# Recognition of a Bacillus KTSC domain-containing protein by a minibinder

The target is a KTSC domain-containing protein from Bacillus.

Target sequence: MAHRCSHPYRIYSRKVEWNVQKVIETEYHLHLYDDRVVAEDREFRLADIYDVSYREQSSFGFLYLHTNHGLYPYKVYISPEDFIRQYRIAAGKAY

Starting minibinder: NKKELIELLKELKKIIRKKLKKLRKAAGKDNESAYVAEFQELDFTFEEHLNHIRYMIRRARNNKSTRERIMLYLTALKVIEYLLEELEEELQD

A model of the two together, with the target as the first chain:
Amino acid sequence: MAHRCSHPYRIYSRKVEWNVQKVIETEYHLHLYDDRVVAEDREFRLADIYDVSYREQSSFGFLYLHTNHGLYPYKVYISPEDFIRQYRIAAGKAY
Amino acid sequence: NKKELIELLKELKKIIRKKLKKLRKAAGKDNESAYVAEFQELDFTFEEHLNHIRYMIRRARNNKSTRERIMLYLTALKVIEYLLEELEEELQD
């Protein structure tokens, strides 16, 4: 089943090698379907999502899924405007 | 320093718990079992966690939905508790 759209987010971890701290970033995608949003480690039914919002910082921002189970932040480097618009269409909400 | 930050987070924890108590009373008994926030362990910096707490509190204060206010405050509380555990653990080392 093809998804409606996707949006990249990043997770990074800190490692200490030879007394030097390294930052490793891994890119994953949020996949929006007609009935769900799928992340790397979990899935959200659209019925369980109240809202999707974005908080911009200087070089990146946070995409938030507002759900029945809590607020889930995703660190993004590209504005998720298109993803949010597609979410609102799929969820039958005004943009 | 860490001790001052721990004190500030403990005070914020108390404030949020008071707000939650009032909101749950306003929501009635049917909403008590429905409001359980999951803790999400994040690979975020300490500052990013603090910014998430600030964002959640700001959204909760300006929100018309009692349900979303409760979920925002509950999620903020979970992050605060996580940060306190991390900070107190570091003091032992």

All structures and binding outcomes described here are computed predictions, not measurements.

## The helices and the adjoining loop

The first variant carries E48K in binder helix 2, where Glu48 forms a salt bridge with target Lys75, hydrogen-bonds to Tyr12 and rests against Phe62. Relative to the starting design, it is predicted to be a far poorer binder. No reliable pose emerges, probably because attraction to Lys75 becomes repulsion.

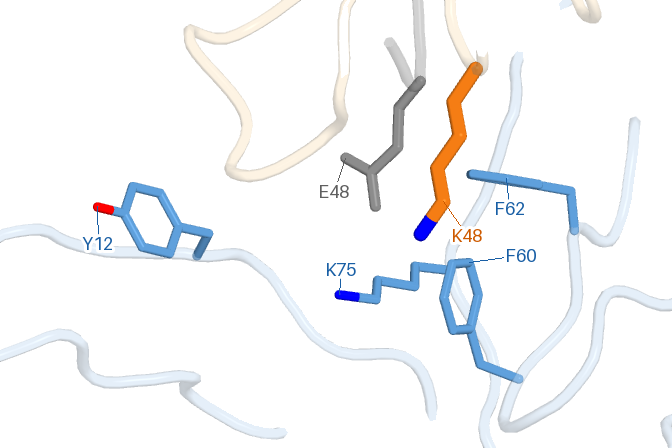
E48K, with the old side chain in gray, the new one in orange, and target Tyr12, Phe60, Phe62 and Lys75 in blue. Dashes in these pictures mark polar contacts in a single prediction; a bond that most other predictions lack is treated as absent in the text.

K13R changes a helix 1 lysine that has no lasting contact with the target. The variant is expected to bind about as well as the starting design, which remains the current lead. Arginine likewise finds no steady partner.

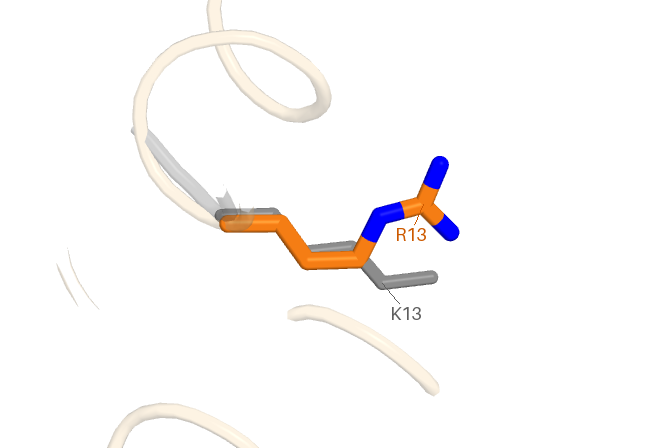
K13R, with no target residue near enough to be drawn.

R59L replaces the helix 2 arginine that pairs with target Asp51. The prediction is a setback, with no dependable pose. A nonpolar side chain may suit this polar site poorly, though that need not mean the salt bridge itself is required.

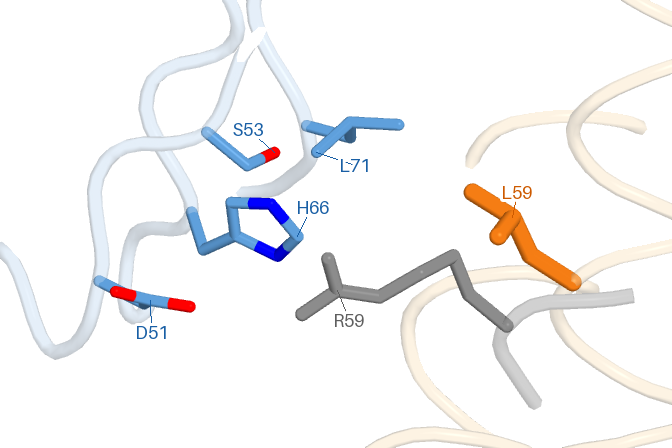
R59L beside target Asp51, Ser53, His66 and Leu71.

F44Y and M71G come together. The binder's loop residue Phe44 lies against target Phe62 and Pro73, while Met71 in helix 3 touches target His69. Predicted binding worsens greatly, and the binder's placement becomes uncertain. The added hydroxyl may disturb a nonpolar contact, or glycine may remove packing and loosen the helix.

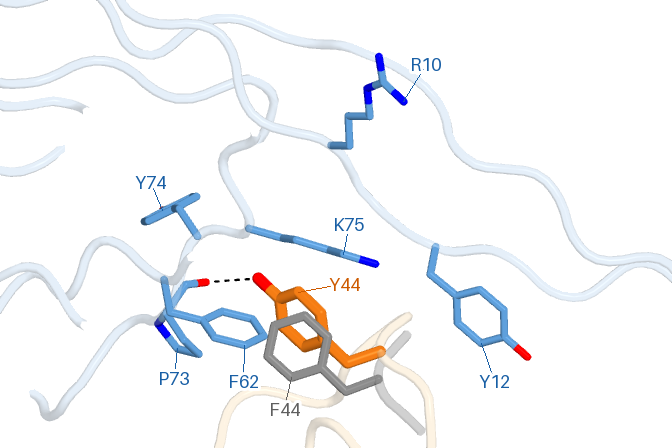
F44Y among target Tyr12, Phe62, Pro73, Tyr74 and Lys75.

## Around the target's aromatic patch

H52I replaces a helix 2 histidine that contacts target Phe62, Tyr64 and Pro73 and hydrogen-bonds to Tyr64. The variant is modelled as a better binder and becomes the current lead. Ile52 keeps the same neighbors without the hydrogen bond, suggesting that this patch rewards nonpolar fit. Nearby, binder Phe44 gains contact with target Lys75, and binder Glu48 with target Phe60.

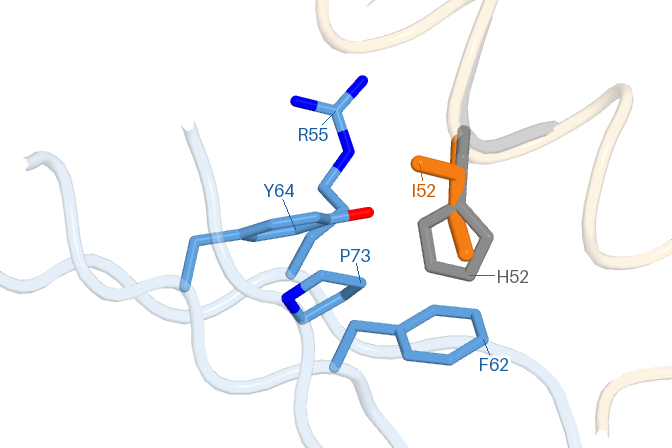
H52I with target Arg55, Phe62, Tyr64 and Pro73.

D43W alters a loop aspartate that touches target Ile11. The variant is expected to bind far worse than the current lead, and it has no well-defined pose. The loop may be unable to fit a bulky indole in place of a small, charged group.

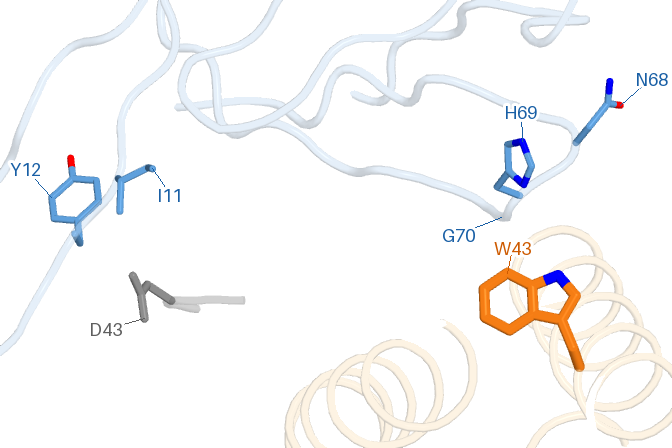
D43W laid onto the earlier design's pose, with target Ile11, Tyr12, Asn68, His69 and Gly70.

The next variant combines Q40P, E48R and I52M. Binder Gln40 touches target Tyr72, Glu48 meets target Phe60, Phe62 and Lys75, and Ile52 covers the aromatic patch. The combination is a large predicted setback and cannot be placed reliably. A positive charge facing Lys75 is a plausible cause, as with E48K, but proline or methionine could contribute.

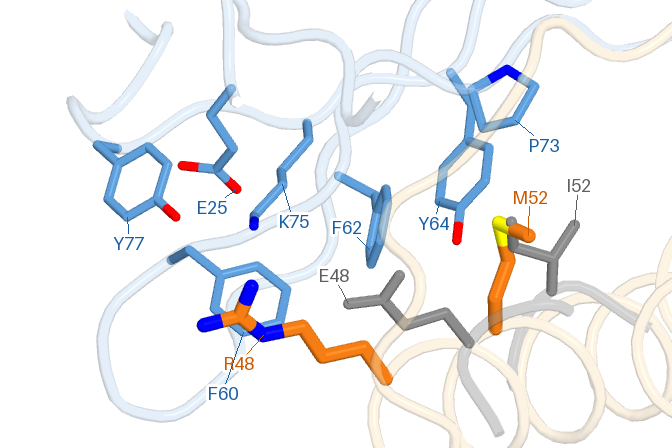
E48R and I52M near target Phe60, Phe62, Tyr64, Pro73 and Lys75.

M56Y changes a helix 2 methionine that rests on target Leu71. Computed binding deteriorates sharply, and no convincing pose is found. There may be too little room here for a rigid aromatic ring.

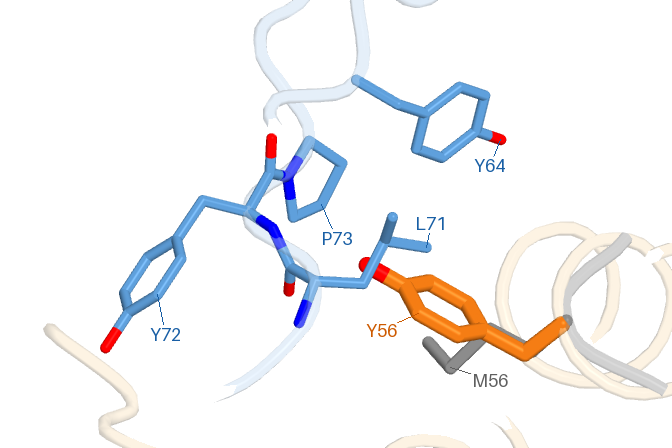
M56Y laid onto the earlier design's pose, with target Tyr64, Leu71, Tyr72 and Pro73.

## The target's Asn68 loop and neighboring strands

M71L replaces the helix 3 methionine that touches target His69. Relative to the current lead, it gives a better predicted binder and is carried forward with H52I. The new leucine lies against target Asn68, and binder Thr45 picks up target Tyr12. Leucine favors helices and is less flexible than methionine, which may steady this contact.

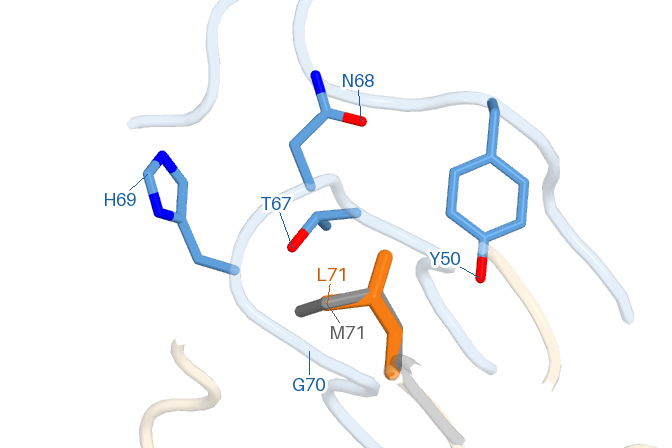
M71L with target Tyr50, Thr67, Asn68, His69 and Gly70.

I52F and R58K both alter helix 2, where Ile52 sits on the aromatic patch and Arg58 lies near the like-charged target Arg55. The variant is expected to bind worse. Phe52 keeps target Tyr64 and Pro73 but trades Phe62 for Leu71, and Lys58 has no stable partner. Binder Glu48 also loses target Phe60 and Phe62, so the larger ring may be displacing the helix.

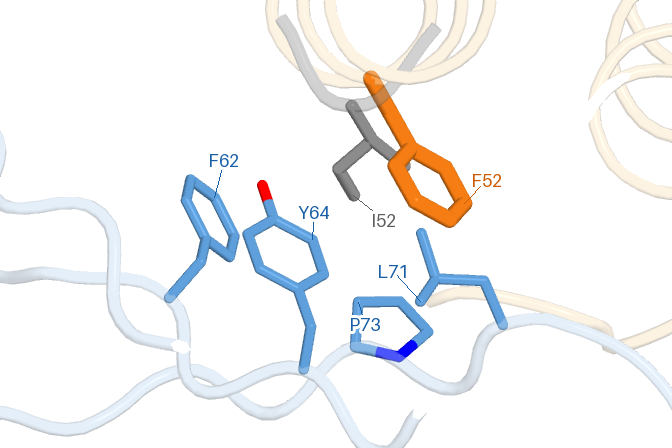
I52F against target Phe62, Tyr64, Leu71 and Pro73.

L71T changes the binder leucine resting on target Asn68. This is likely a setback for predicted binding. Threonine touches target Gly70 instead, and binder Tyr55 gains target His66. Smaller, more polar and less suited to a helix, threonine probably fills the site less well.

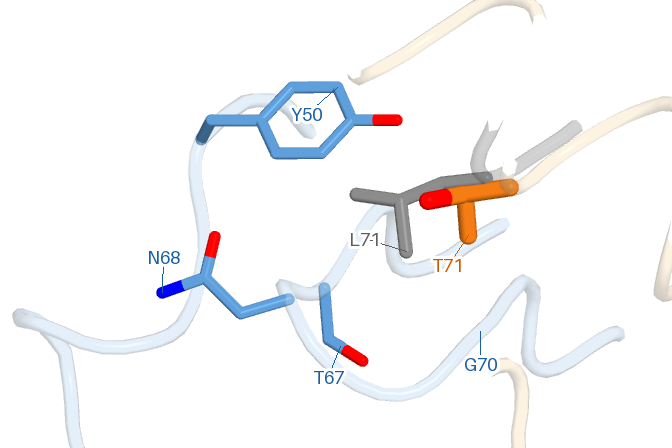
L71T with target Tyr50, Thr67, Asn68 and Gly70.

E38W and T45I both fall in the binder's loop. Glu38 makes a salt bridge with target Arg42, a hydrogen bond to Tyr72 and a backbone hydrogen bond with His69, while Thr45 touches target Tyr12. The computed verdict is much worse binding, with no trustworthy pose. Tryptophan cannot reproduce the carboxylate's interactions, a likely cost, although T45I may share responsibility.

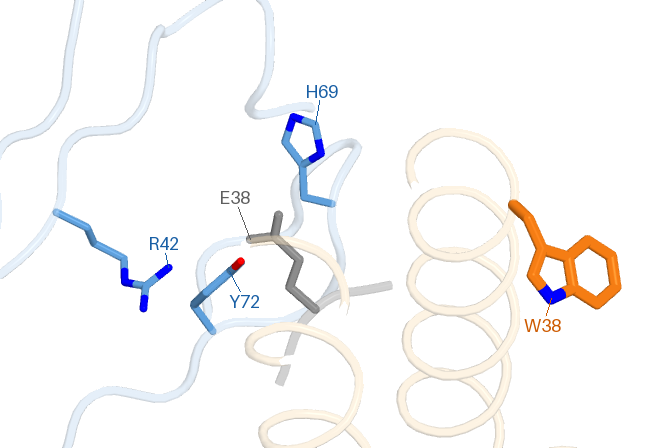
E38W laid onto the earlier design's pose, with target Arg42, His69 and Tyr72.

## Across the target's strands

F39Y is paired with N51E. In the binder's loop, Phe39 has no persistent target contact, and Asn51 in helix 2 only grazes target Gln57. The pair yields a better predicted binder and joins the current lead. Tyr39 reaches target Pro73, Glu51 hydrogen-bonds to Gln57, and binder Leu42 gains target Tyr74. Glutamate's longer reach may help, but neither substitution is tested alone.

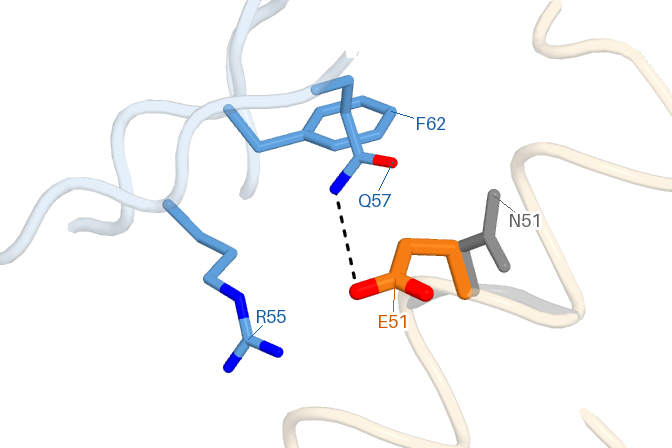
N51E with target Arg55, Gln57 and Phe62.

Y39R and I52R replace the binder tyrosine on target Pro73 and the isoleucine on the aromatic patch. The variant is expected to bind far worse. Arg39 makes no lasting contact, and binder Gln40 loses hydrogen bonds to target Arg42 and Tyr74. Arg52 still touches target Phe62, Tyr64 and Pro73, but holding a charge against this largely nonpolar surface is probably costly.

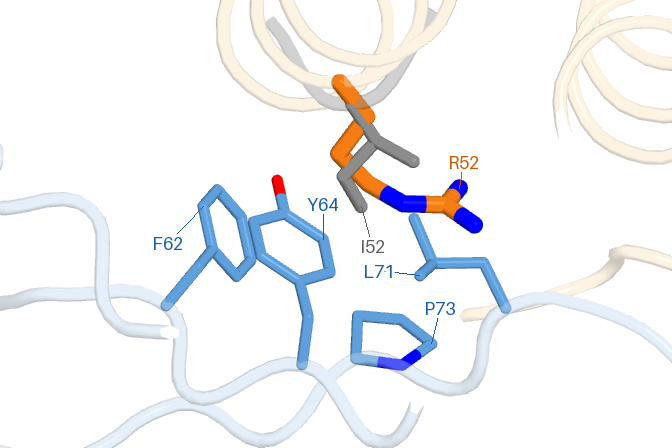
I52R against target Phe62, Tyr64, Leu71 and Pro73.

E48D, M56A and L72Y arrive together. Binder Glu48 contacts target Phe60, Phe62 and Lys75, while binder Met56 and Leu72, the latter in helix 3, both lean on target Leu71. The set is a predicted improvement, and all three are carried forward.

Asp48 retains Phe62 and the Lys75 salt bridge, and Ala56 only brushes target Leu71. The binder's new Tyr72 both packs against and hydrogen-bonds to target Tyr50 and His66, while binder Tyr39 loses target Pro73. A ring bearing a hydroxyl plausibly suits Tyr50 and His66, and alanine may make room for it, but the contributions cannot be separated.

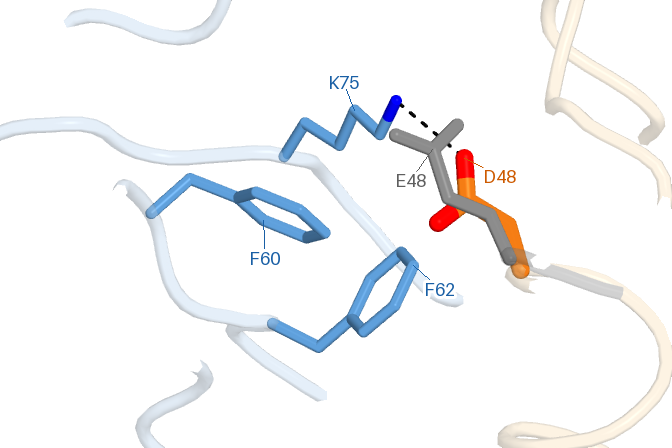
E48D with target Phe60, Phe62 and Lys75.

## Polar contacts along the helices

E51T and R59E alter binder Glu51, which contacts target Gln57 and Phe62, and Arg59, the partner of target Asp51. Predicted binding holds about steady, so the current lead is unchanged. Thr51 keeps only Phe62, Glu59 lies against target His66, and binder Tyr55 gains a hydrogen bond to that histidine. These contacts may offset the lost salt bridge and Gln57 hydrogen bond.

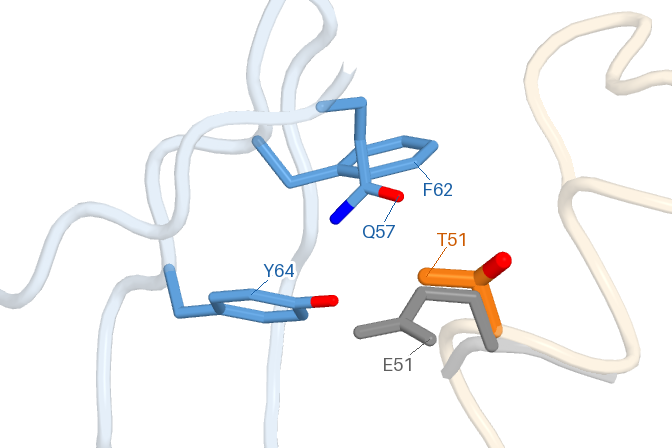
E51T with target Gln57, Phe62 and Tyr64.

E51H, R59T and E68K change the same partners of target Gln57 and Asp51, plus a helix 3 glutamate on target Tyr50. Relative to the current lead, the variant is a poorer predicted binder. His51 touches target Gln57 and Phe62 without the hydrogen bond, Thr59 scarcely reaches target His66, and Lys68 stays on Tyr50. Binder Asp43 also loses its hydrogen bond to target Ser13, so polar interactions seem to go uncompensated.

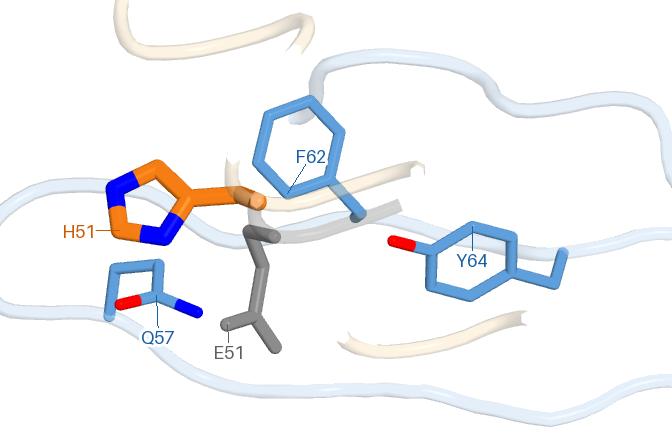
E51H with target Gln57, Phe62 and Tyr64.

## The binder's loop

E38M replaces the glutamate that engages target Arg42, His69 and Tyr72. The variant is expected to bind worse. Met38 holds no steady contact, binder Ala37 takes over the backbone bond to His69, and binder Gln40 loses contacts with target Arg42, Tyr72 and Tyr74. The carboxylate thus appears to position this stretch of loop.

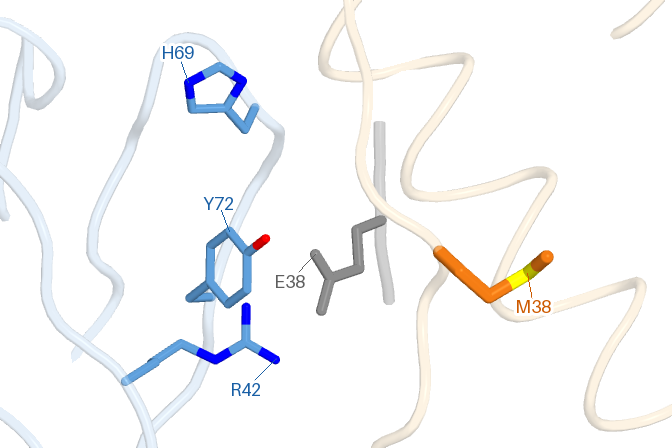
E38M with target Arg42, His69 and Tyr72.

F44L changes the loop phenylalanine lying against target Phe62, Pro73 and Lys75. Computed binding worsens. Leu44 reaches only Phe62, and binder Glu38 loses its hydrogen bonds to target His69 and Tyr72. The broad ring probably spans a surface that leucine cannot, helping to seat the rest of the loop.

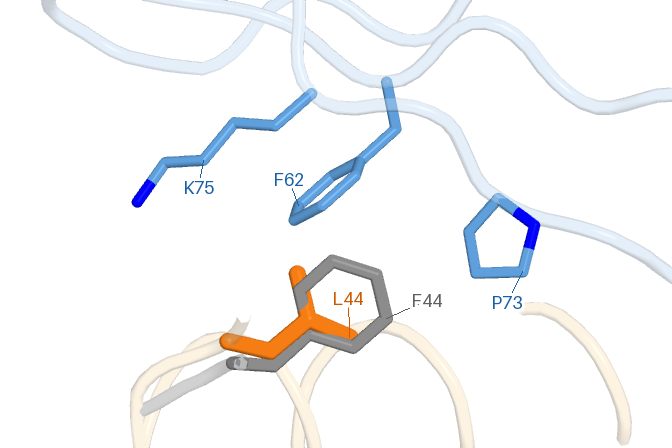
F44L with target Phe62, Pro73 and Lys75.

## The whole interface

The best design carries F39Y, E48D, N51E, H52I, M56A, M71L and L72Y. It is predicted to bind far better than the starting design, with a confidently modelled interface.

Final sequence: NKKELIELLKELKKIIRKKLKKLRKAAGKDNESAYVAEYQELDFTFEDHLEIIRYAIRRARNNKSTRERILYYLTALKVIEYLLEELEEELQD

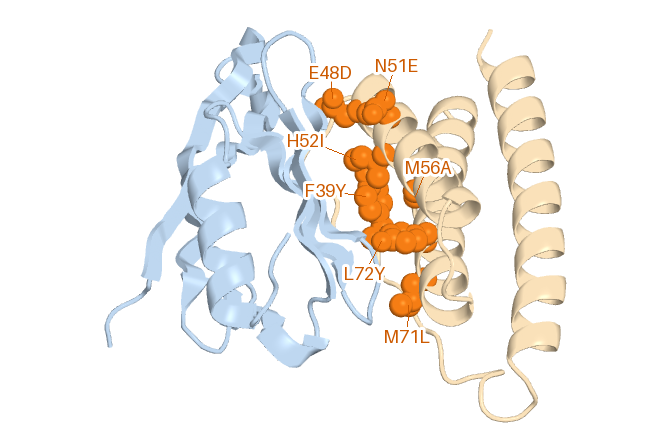
The final complex, with the target in pale blue, the binder in pale orange and side chains that differ from the start as orange spheres.

The predictions favor a nonpolar center over target Phe62, Tyr64 and Pro73, supplied by phenylalanine at binder position 44 and a compact isoleucine at 52. Beside them, binder Tyr55, never varied, lies across the strands and hydrogen-bonds to target Ser53. Acidic residues flank this center: glutamate at 38 for target Arg42, and aspartate or glutamate at 48 for target Lys75.

In helix 3, the predictions favor leucine at 71 against target Asn68. Tyrosine at binder position 72, facing target Tyr50 and His66, and glutamate at 51, facing target Gln57, are supported only as parts of combinations. The salt bridge from binder Arg59 appears replaceable when other contacts compensate.

The predictions argue against a positive charge at binder position 48, bulky aromatics at 43 or 56, a nonpolar residue at 38, leucine at 44 or 59, and threonine at 71. On the evidence of combined substitutions, arginine and phenylalanine at 52 are also best avoided.